Interviewer: The target is a bacterial RNA-binding S4 domain-containing protein: MTQPDGTPVRIDVWVWAVRLFKTRGAAADAVRAGHVKLNGASVKPATQVVPGDTVRIWKDHREMTLEVLATVRKRVGAPVARRCYADHSPPPPPKEVLASMPVRDRGAGRPTKKERRELDRLHGRR

The starting design is a 79-residue minibinder: QPLTVEEYLDLGWEEVDRMFSRLLASRGARLSLDEEQDLLDVVTEWMDREPTGEFETPRAFFRFARRAMRIVFRRWANR

A model of the two together, with the target as the first chain:
Amino acid sequence: MTQPDGTPVRIDVWVWAVRLFKTRGAAADAVRAGHVKLNGASVKPATQVVPGDTVRIWKDHREMTLEVLATVRKRVGAPVARRCYADHSPPPPPKEVLASMPVRDRGAGRPTKKERRELDRLHGRR
Amino acid sequence: QPLTVEEYLDLGWEEVDRMFSRLLASRGARLSLDEEQDLLDVVTEWMDREPTGEFETPRAFFRFARRAMRIVFRRWANR
Repeated sequence: MTQPDGTPVRIDVWVWAVRLFKTRGAAADAVRAGHVKLNGASVKPATQVVPGDTVRIWKDHREMTLEVLATVRKRVGAPVARRCYADHSPPPPPKEVLASMPVRDRGAGRPTKKERRELDRLHGRR
Repeated sequence: QPLTVEEYLDLGWEEVDRMFSRLLASRGARLSLDEEQDLLDVVTEWMDREPTGEFETPRAFFRFARRAMRIVFRRWANR
């Protein structure tokens, strides 16, 4: 009945439908408050999203960056919801990385083993 | 395997949604998509507040879900 596709959907409906907000009211409130952005801009709850759009959400003290892969007009279960977006959010920094981030001197020649390890962490996996 | 209400709502949502739609149809209720989903939100909030622990089988969970739906629908219909 409700299958993911590419039909434009209101952003407040979409973020609720894919389980990023628990209720429709909470989703609409978050959009009005500027906590949900579409392609870098604050939007209205009725603003429509399509596959390929980037949705950025501030929730629970962290920011998520999601690429819309499919749209739905009704709430779906978690497995279906995960197929509706790709999560490009950076992982939270490990405590170890925060404590050990070096100050880099660009004129120092080849990076040390420690500096290389830190560069690899900063580039992430997403 | 045993699962909580929250876990069943996450993993079994499509069946919960179908079950509620069938209940509304069987009662002759005609709600818009928005109204139906708002009322289903009330059902899931009622279920979350109940101290059920885990359900050992899907049958036990869906029996609980159907009871919640009947309670919420009855209250809504009598408003």

Where do they meet?

Designer: On a positively charged patch. Binder Asp10, Asp17, Asp34 and Asp48 form salt bridges with target Arg19, Lys74, Arg24 and Lys22, respectively, while binder Trp13 lies along the target loop from Arg75 to Gly77. All structures and outcomes here are computed, with no experimental confirmation.

Interviewer: Is binding better after the binder mutations D10F, D41L and D48E, or not?

Designer: Not. It's predicted to be far worse, with no reliable pose. Phe10 cannot keep the salt bridge to target Arg19, and Leu41 removes an acid near target Arg24. Lost charge pairing is a plausible cause, though no mutation is isolated.

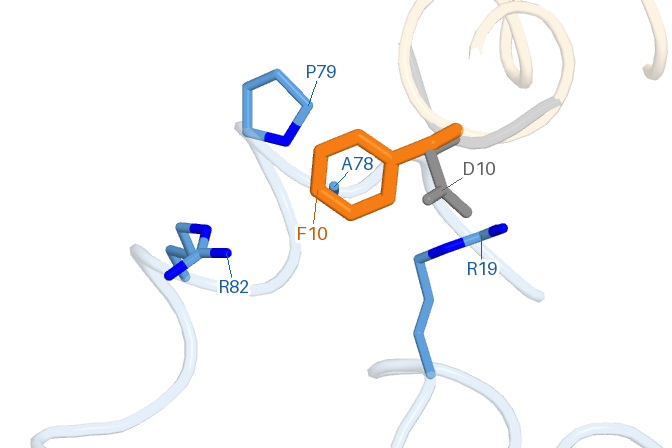
D10F on the earlier pose near target Arg19 and Ala78, with the old side chain gray, the new orange and target residues blue. Here and below, any dashes link polar atoms that lie close in one sampled model; the text counts only contacts that most of the models share.

Interviewer: Consider E6D. Does it raise, lower or preserve binding?

Designer: Roughly preserves it, in the prediction. In helix 1, Glu6 has no lasting partner, whereas Asp6 pairs with target Lys22. The pose shifts, and binder Asp38 pairs with target Arg24. These contacts bring no clear gain, so the start remains the incumbent.

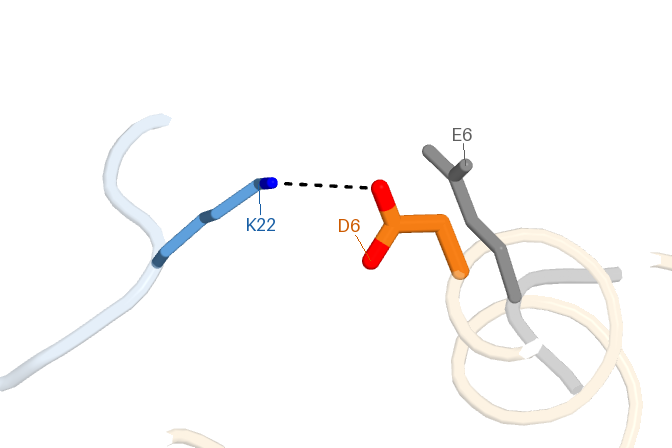
E6D beside target Lys22.

Interviewer: G12Y, W13Y, A25R and T44I: good idea or bad idea?

Designer: Bad idea; predicted binding drops sharply, and no dependable pose emerges. Of the replaced residues, only Trp13 steadily touches the target, so it is a suspect, though a bulky ring replacing its neighbour Gly12 could also interfere.

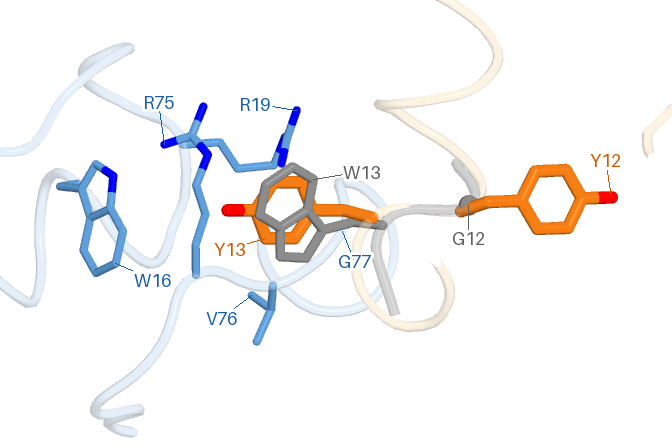
W13Y and G12Y on the earlier pose, near target Arg75, Val76 and Gly77.

Interviewer: Should I prioritize a candidate with E6D, L9H, A25R and T44D?

Designer: No, expected binding falls steeply, and the binder's placement is uncertain. Its Leu9 only grazes target Arg19, and the other replaced residues have no stable partners, so lost contacts don't explain this.

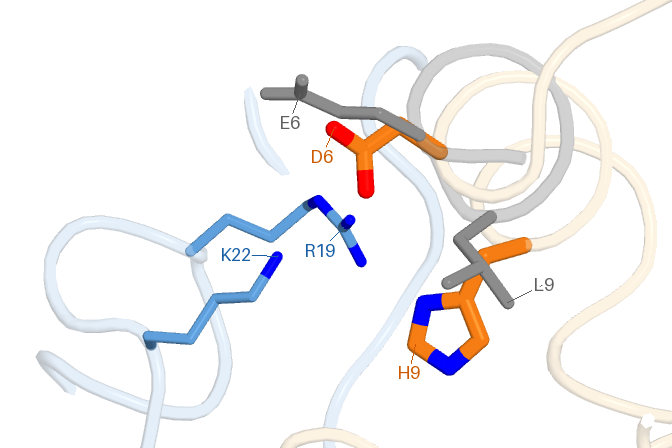
E6D and L9H with target Arg19 and Lys22.

Interviewer: Were the binder to carry D10E, D17N, D34E and D48S, how would it fare?

Designer: Likely far worse than the incumbent, with no credible modelled pose. Asn17 and Ser48 remove the charges facing target Lys74 and Lys22. The glutamates keep their charge but may be too long for the bridges to target Arg19 and Arg24.

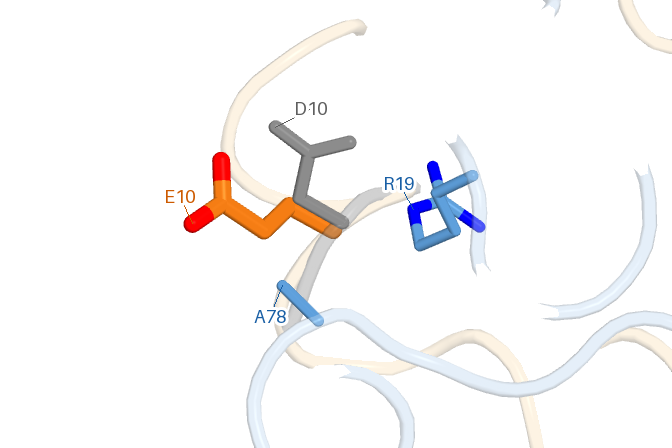
D10E on the earlier pose, near target Arg19 and Ala78.

Interviewer: Is binding better after W13Y alone, or not?

Designer: Not. It's predicted to be worse. In a shifted pose, Tyr13 still rests against target Arg75 and Val76, but loses the hydrogen bond to the Arg75 backbone and the packing against Gly77. Tryptophan's larger ring and its NH donor seem to suit this loop better.

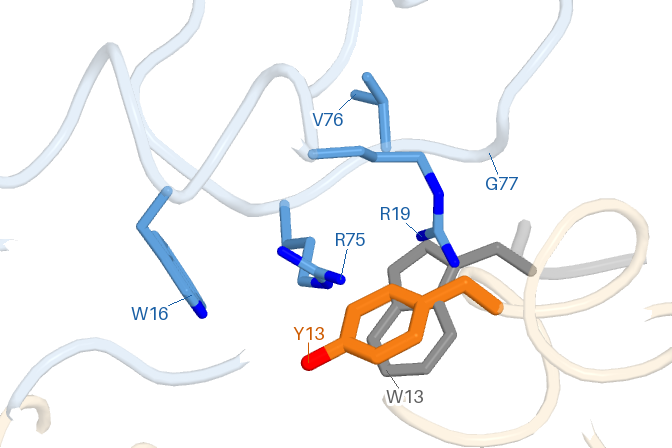
W13Y beside target Arg75, Val76 and Gly77.

Interviewer: Consider L9N. Does it raise, lower or preserve binding?

Designer: Raises it, by prediction. Where Leu9 in helix 1 only brushes target Arg19, Asn9 makes a backbone hydrogen bond with it. The pose adjusts, and binder Asp38 gains a salt bridge to target Arg24. A small polar residue may sit more comfortably beside arginine. This candidate becomes the incumbent.

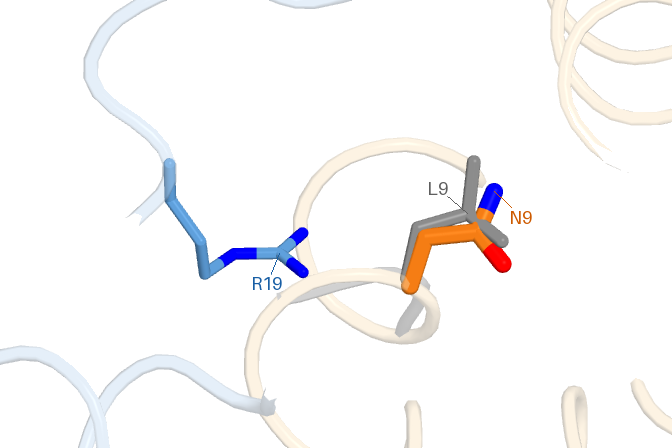
L9N near target Arg19, with the old binder overlaid on the new pose.

Interviewer: L33E: good idea or bad idea?

Designer: Bad idea; modelled binding drops. Leu33 in helix 2 packs against target Lys74, whereas Glu33 finds no steady partner and the pose moves. Lysine has a long hydrocarbon stem, so this spot probably rewards nonpolar packing over an opposite charge.

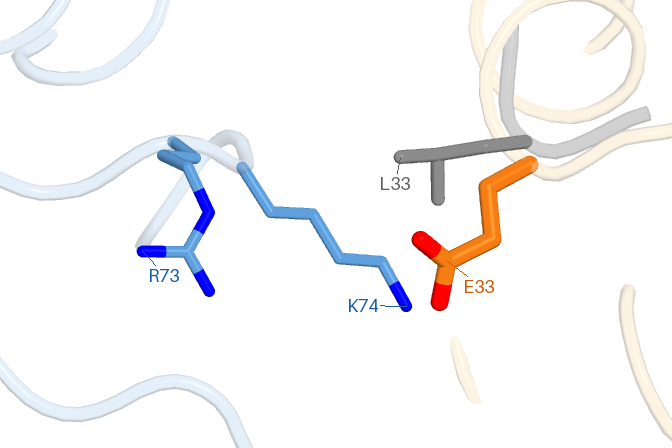
L33E beside target Arg73 and Lys74.

Interviewer: Should I prioritize E6D, W13Y and T52S together?

Designer: No, predicted binding falls a long way, leaving no trustworthy pose. Binder Glu6 and the loop residue Thr52 have no regular contacts to lose. W13Y is unfavorable alone, so a poorer fit around target Arg75 probably contributes.

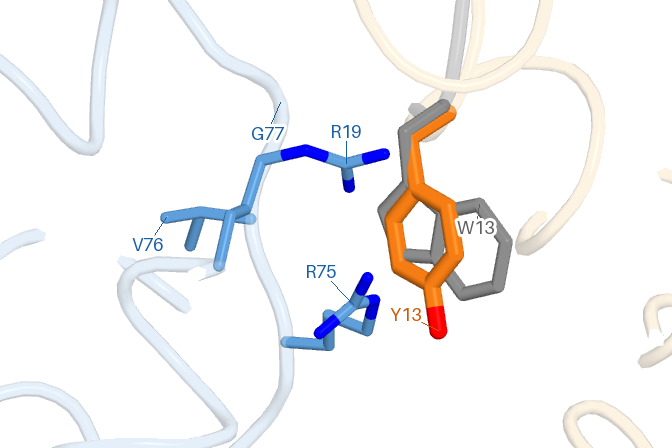
W13Y on the earlier pose, near target Arg75, Val76 and Gly77.

Interviewer: Were the binder to carry D10E, L33W, D38Y and D41E, how would it fare?

Designer: Far worse, the prediction says, with its placement unresolved. In the incumbent, Asp41 hydrogen-bonds to target Trp16 and the Arg24 backbone, a fit that a longer acid may spoil. Tyr38 also gives up the charge pairing with target Arg24, and Trp33 adds bulk beside target Lys74.

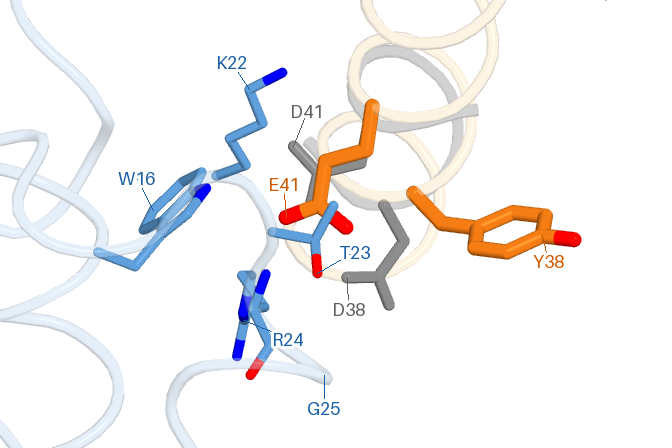
D41E and D38Y on the earlier pose, near target Trp16, Thr23 and Arg24.

Interviewer: Is binding better after E6F, W13V and Q37V, or not?

Designer: Not. It's computed to be much worse, without a convincing pose. Valine is probably too short to replace Trp13 along the target loop, or Gln37 against target Trp16 and Lys74. Its branching also tends to suit helices poorly.

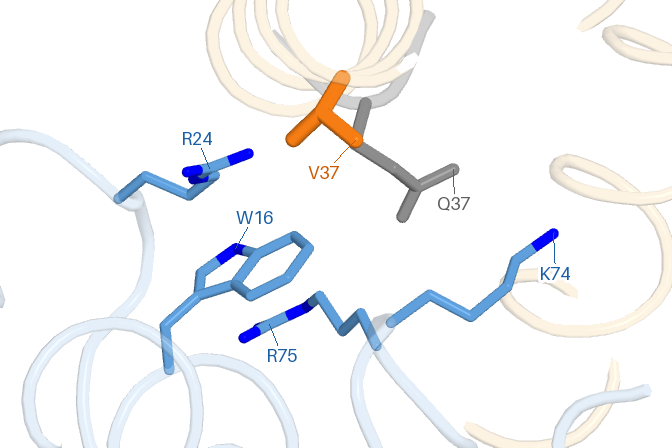
Q37V on the earlier pose, near target Trp16 and Lys74.

Interviewer: Consider E6D, N9L, A25R and E54R. Do they raise, lower or preserve binding?

Designer: Lower it, in the model. Restoring Leu9 loses the backbone hydrogen bond to target Arg19, while the other positions make no lasting contact before or after. That fits the earlier gain from Asn9, which stays.

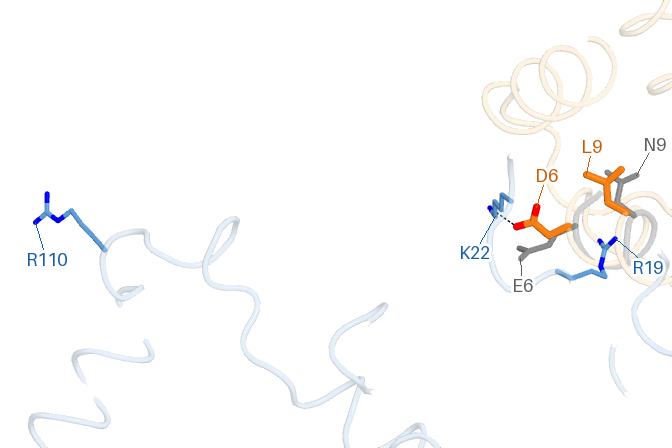
E6D and N9L with target Arg19 and Lys22.

Interviewer: E6T, N9E, Q37V and E54Q: good idea or bad idea?

Designer: Bad idea; expected binding plunges, and the pose is uncertain. This candidate replaces both Asn9, the partner of target Arg19, and Gln37, which lies against target Trp16 and Lys74. Either loss could matter.

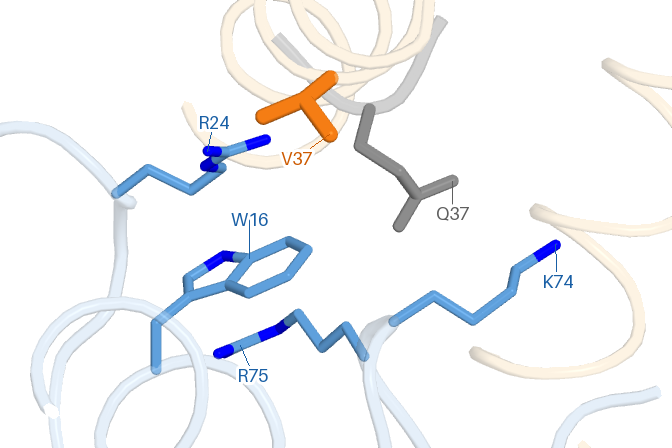
Q37V on the earlier pose, near target Trp16, Lys74 and Arg75.

Interviewer: Should I prioritize E6D, E45N and E54A?

Designer: No, computed binding falls heavily, with no reliable placement. Glu45 in helix 2 leans on target Thr23, and asparagine may be too short to follow. Losing negative charge could also hurt, but the contacts don't readily explain so large a drop.

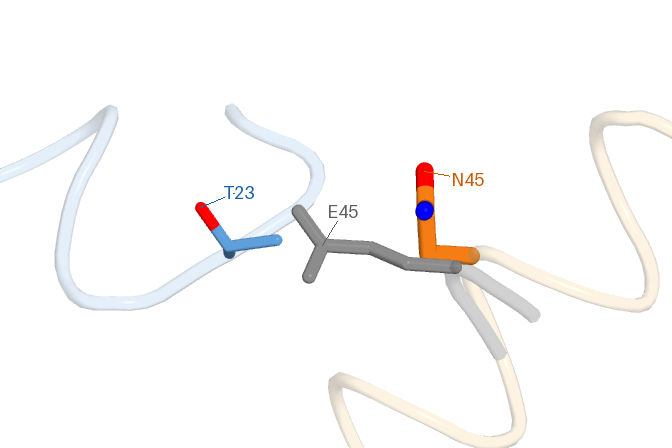
E45N on the earlier pose, near target Thr23.

Interviewer: Were the binder to carry W13E, E14Y, D38W and D41M, how would it fare?

Designer: Likely far worse; the prediction settles on no firm pose. In the incumbent, Trp13 and Glu14 hydrogen-bond to the target backbone at Arg75 and Gly77, while Asp38 and Asp41 hold target Arg24. Replacing them together probably loosens both helices' grip.

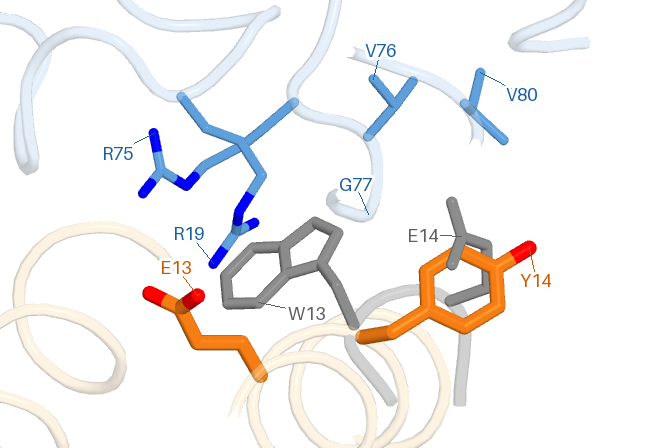
W13E and E14Y on the earlier pose, near target Arg75, Val76 and Gly77.

Interviewer: Is binding better after E6D, Y8F and E45Q, or not?

Designer: Better, yes, by prediction. Asp6 gains a salt bridge to target Lys22, Gln45 keeps the packing against target Thr23, and position 8 still has no steady contact. Binder Leu33 now also reaches target Arg73, while Asp34 and Gln37 add backbone hydrogen bonds with target Arg24 and Arg75. E6D alone is about neutral in the starting design, so I can't credit any single mutation. All three join Asn9 in the incumbent.

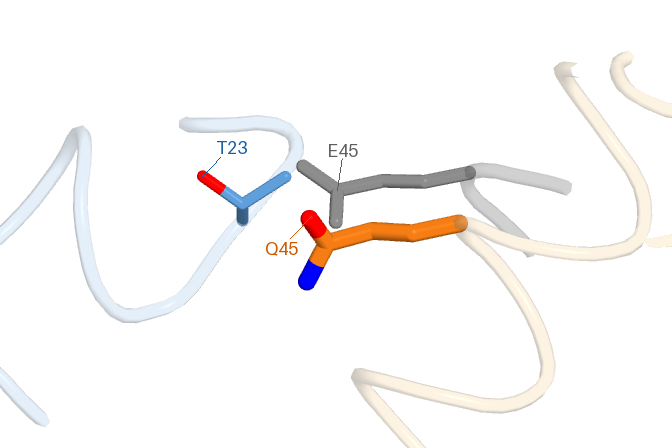
E45Q beside target Thr23.

Interviewer: Consider D6P, D10Q, D34E and D48S. Do they raise, lower or preserve binding?

Designer: Lower it greatly, in the prediction, leaving no dependable pose. The candidate removes acids paired with target Lys22 and Arg19, and lengthens one paired with target Arg24. Proline may also distort helix 1.

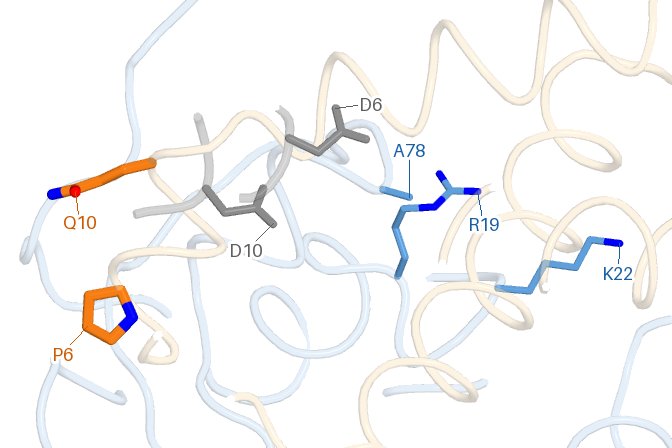
D10Q and D6P with target Arg19, Lys22 and Ala78.

Interviewer: L3G, M19A, P51F and A60D: good idea or bad idea?

Designer: Good idea; predicted affinity rises. The binder's loop residue Pro51 has no stable partner, but Phe51 packs against target Leu119. The pose shifts, binder Phe55 meets target Leu122, and Asp60 skims target Leu122 and His123. Positions 3 and 19 stay out of steady contact. Covering these leucines on a target helix plausibly helps, though P51F isn't isolated. All four mutations are kept.

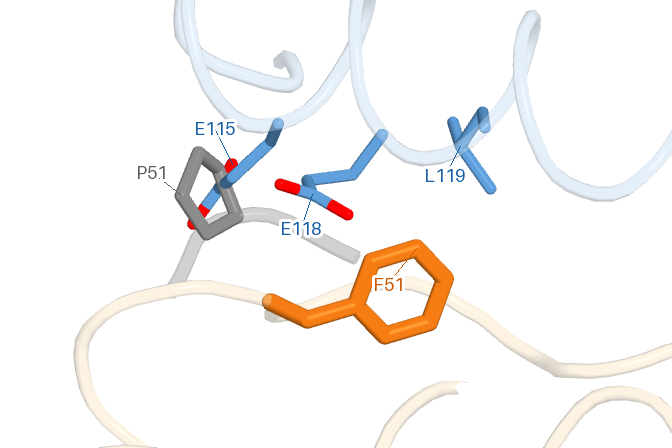
P51F near target Glu115, Glu118 and Leu119, with the old binder overlaid on the new pose.

Interviewer: Which design is best overall?

Designer: That one, predicted to bind far better than the start, with a confidently modelled interface. It carries L3G, E6D, Y8F, L9N, M19A, E45Q, P51F and A60D: QPGTVDEFNDLGWEEVDRAFSRLLASRGARLSLDEEQDLLDVVTQWMDREFTGEFETPRDFFRFARRAMRIVFRRWANR

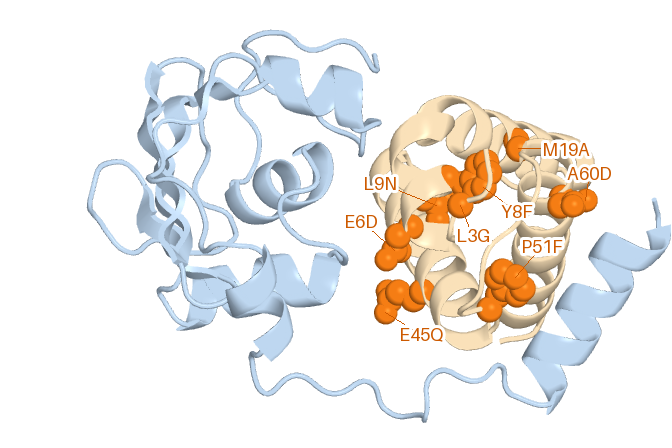
The final complex, target pale blue and binder pale orange, with side chains that differ from the start as orange spheres.

Interviewer: So what does this target want from a binder?

Designer: The predictions favor short acids facing its basic patch: binder Asp6 and Asp48 for target Lys22, Asp10 for target Arg19, Asp17 for target Lys74, and Asp34, Asp38 and Asp41 around target Arg24. Among those charges, they favor small polar Asn9, Trp13 along the target loop, nonpolar Leu33, and the reach of Gln37 and Gln45.

The best model also engages a target helix, with binder Phe51 and Phe55 against its Leu119 and Leu122, and binder Glu50 and Arg67 paired with its Lys114 and Glu118.

The predictions argue against tyrosine at binder position 13 and glutamate at 33. They also disfavor stripping or enlarging several interface aspartates at once, or shortening the side chains at 37 and 45, though that evidence comes only from combined mutations.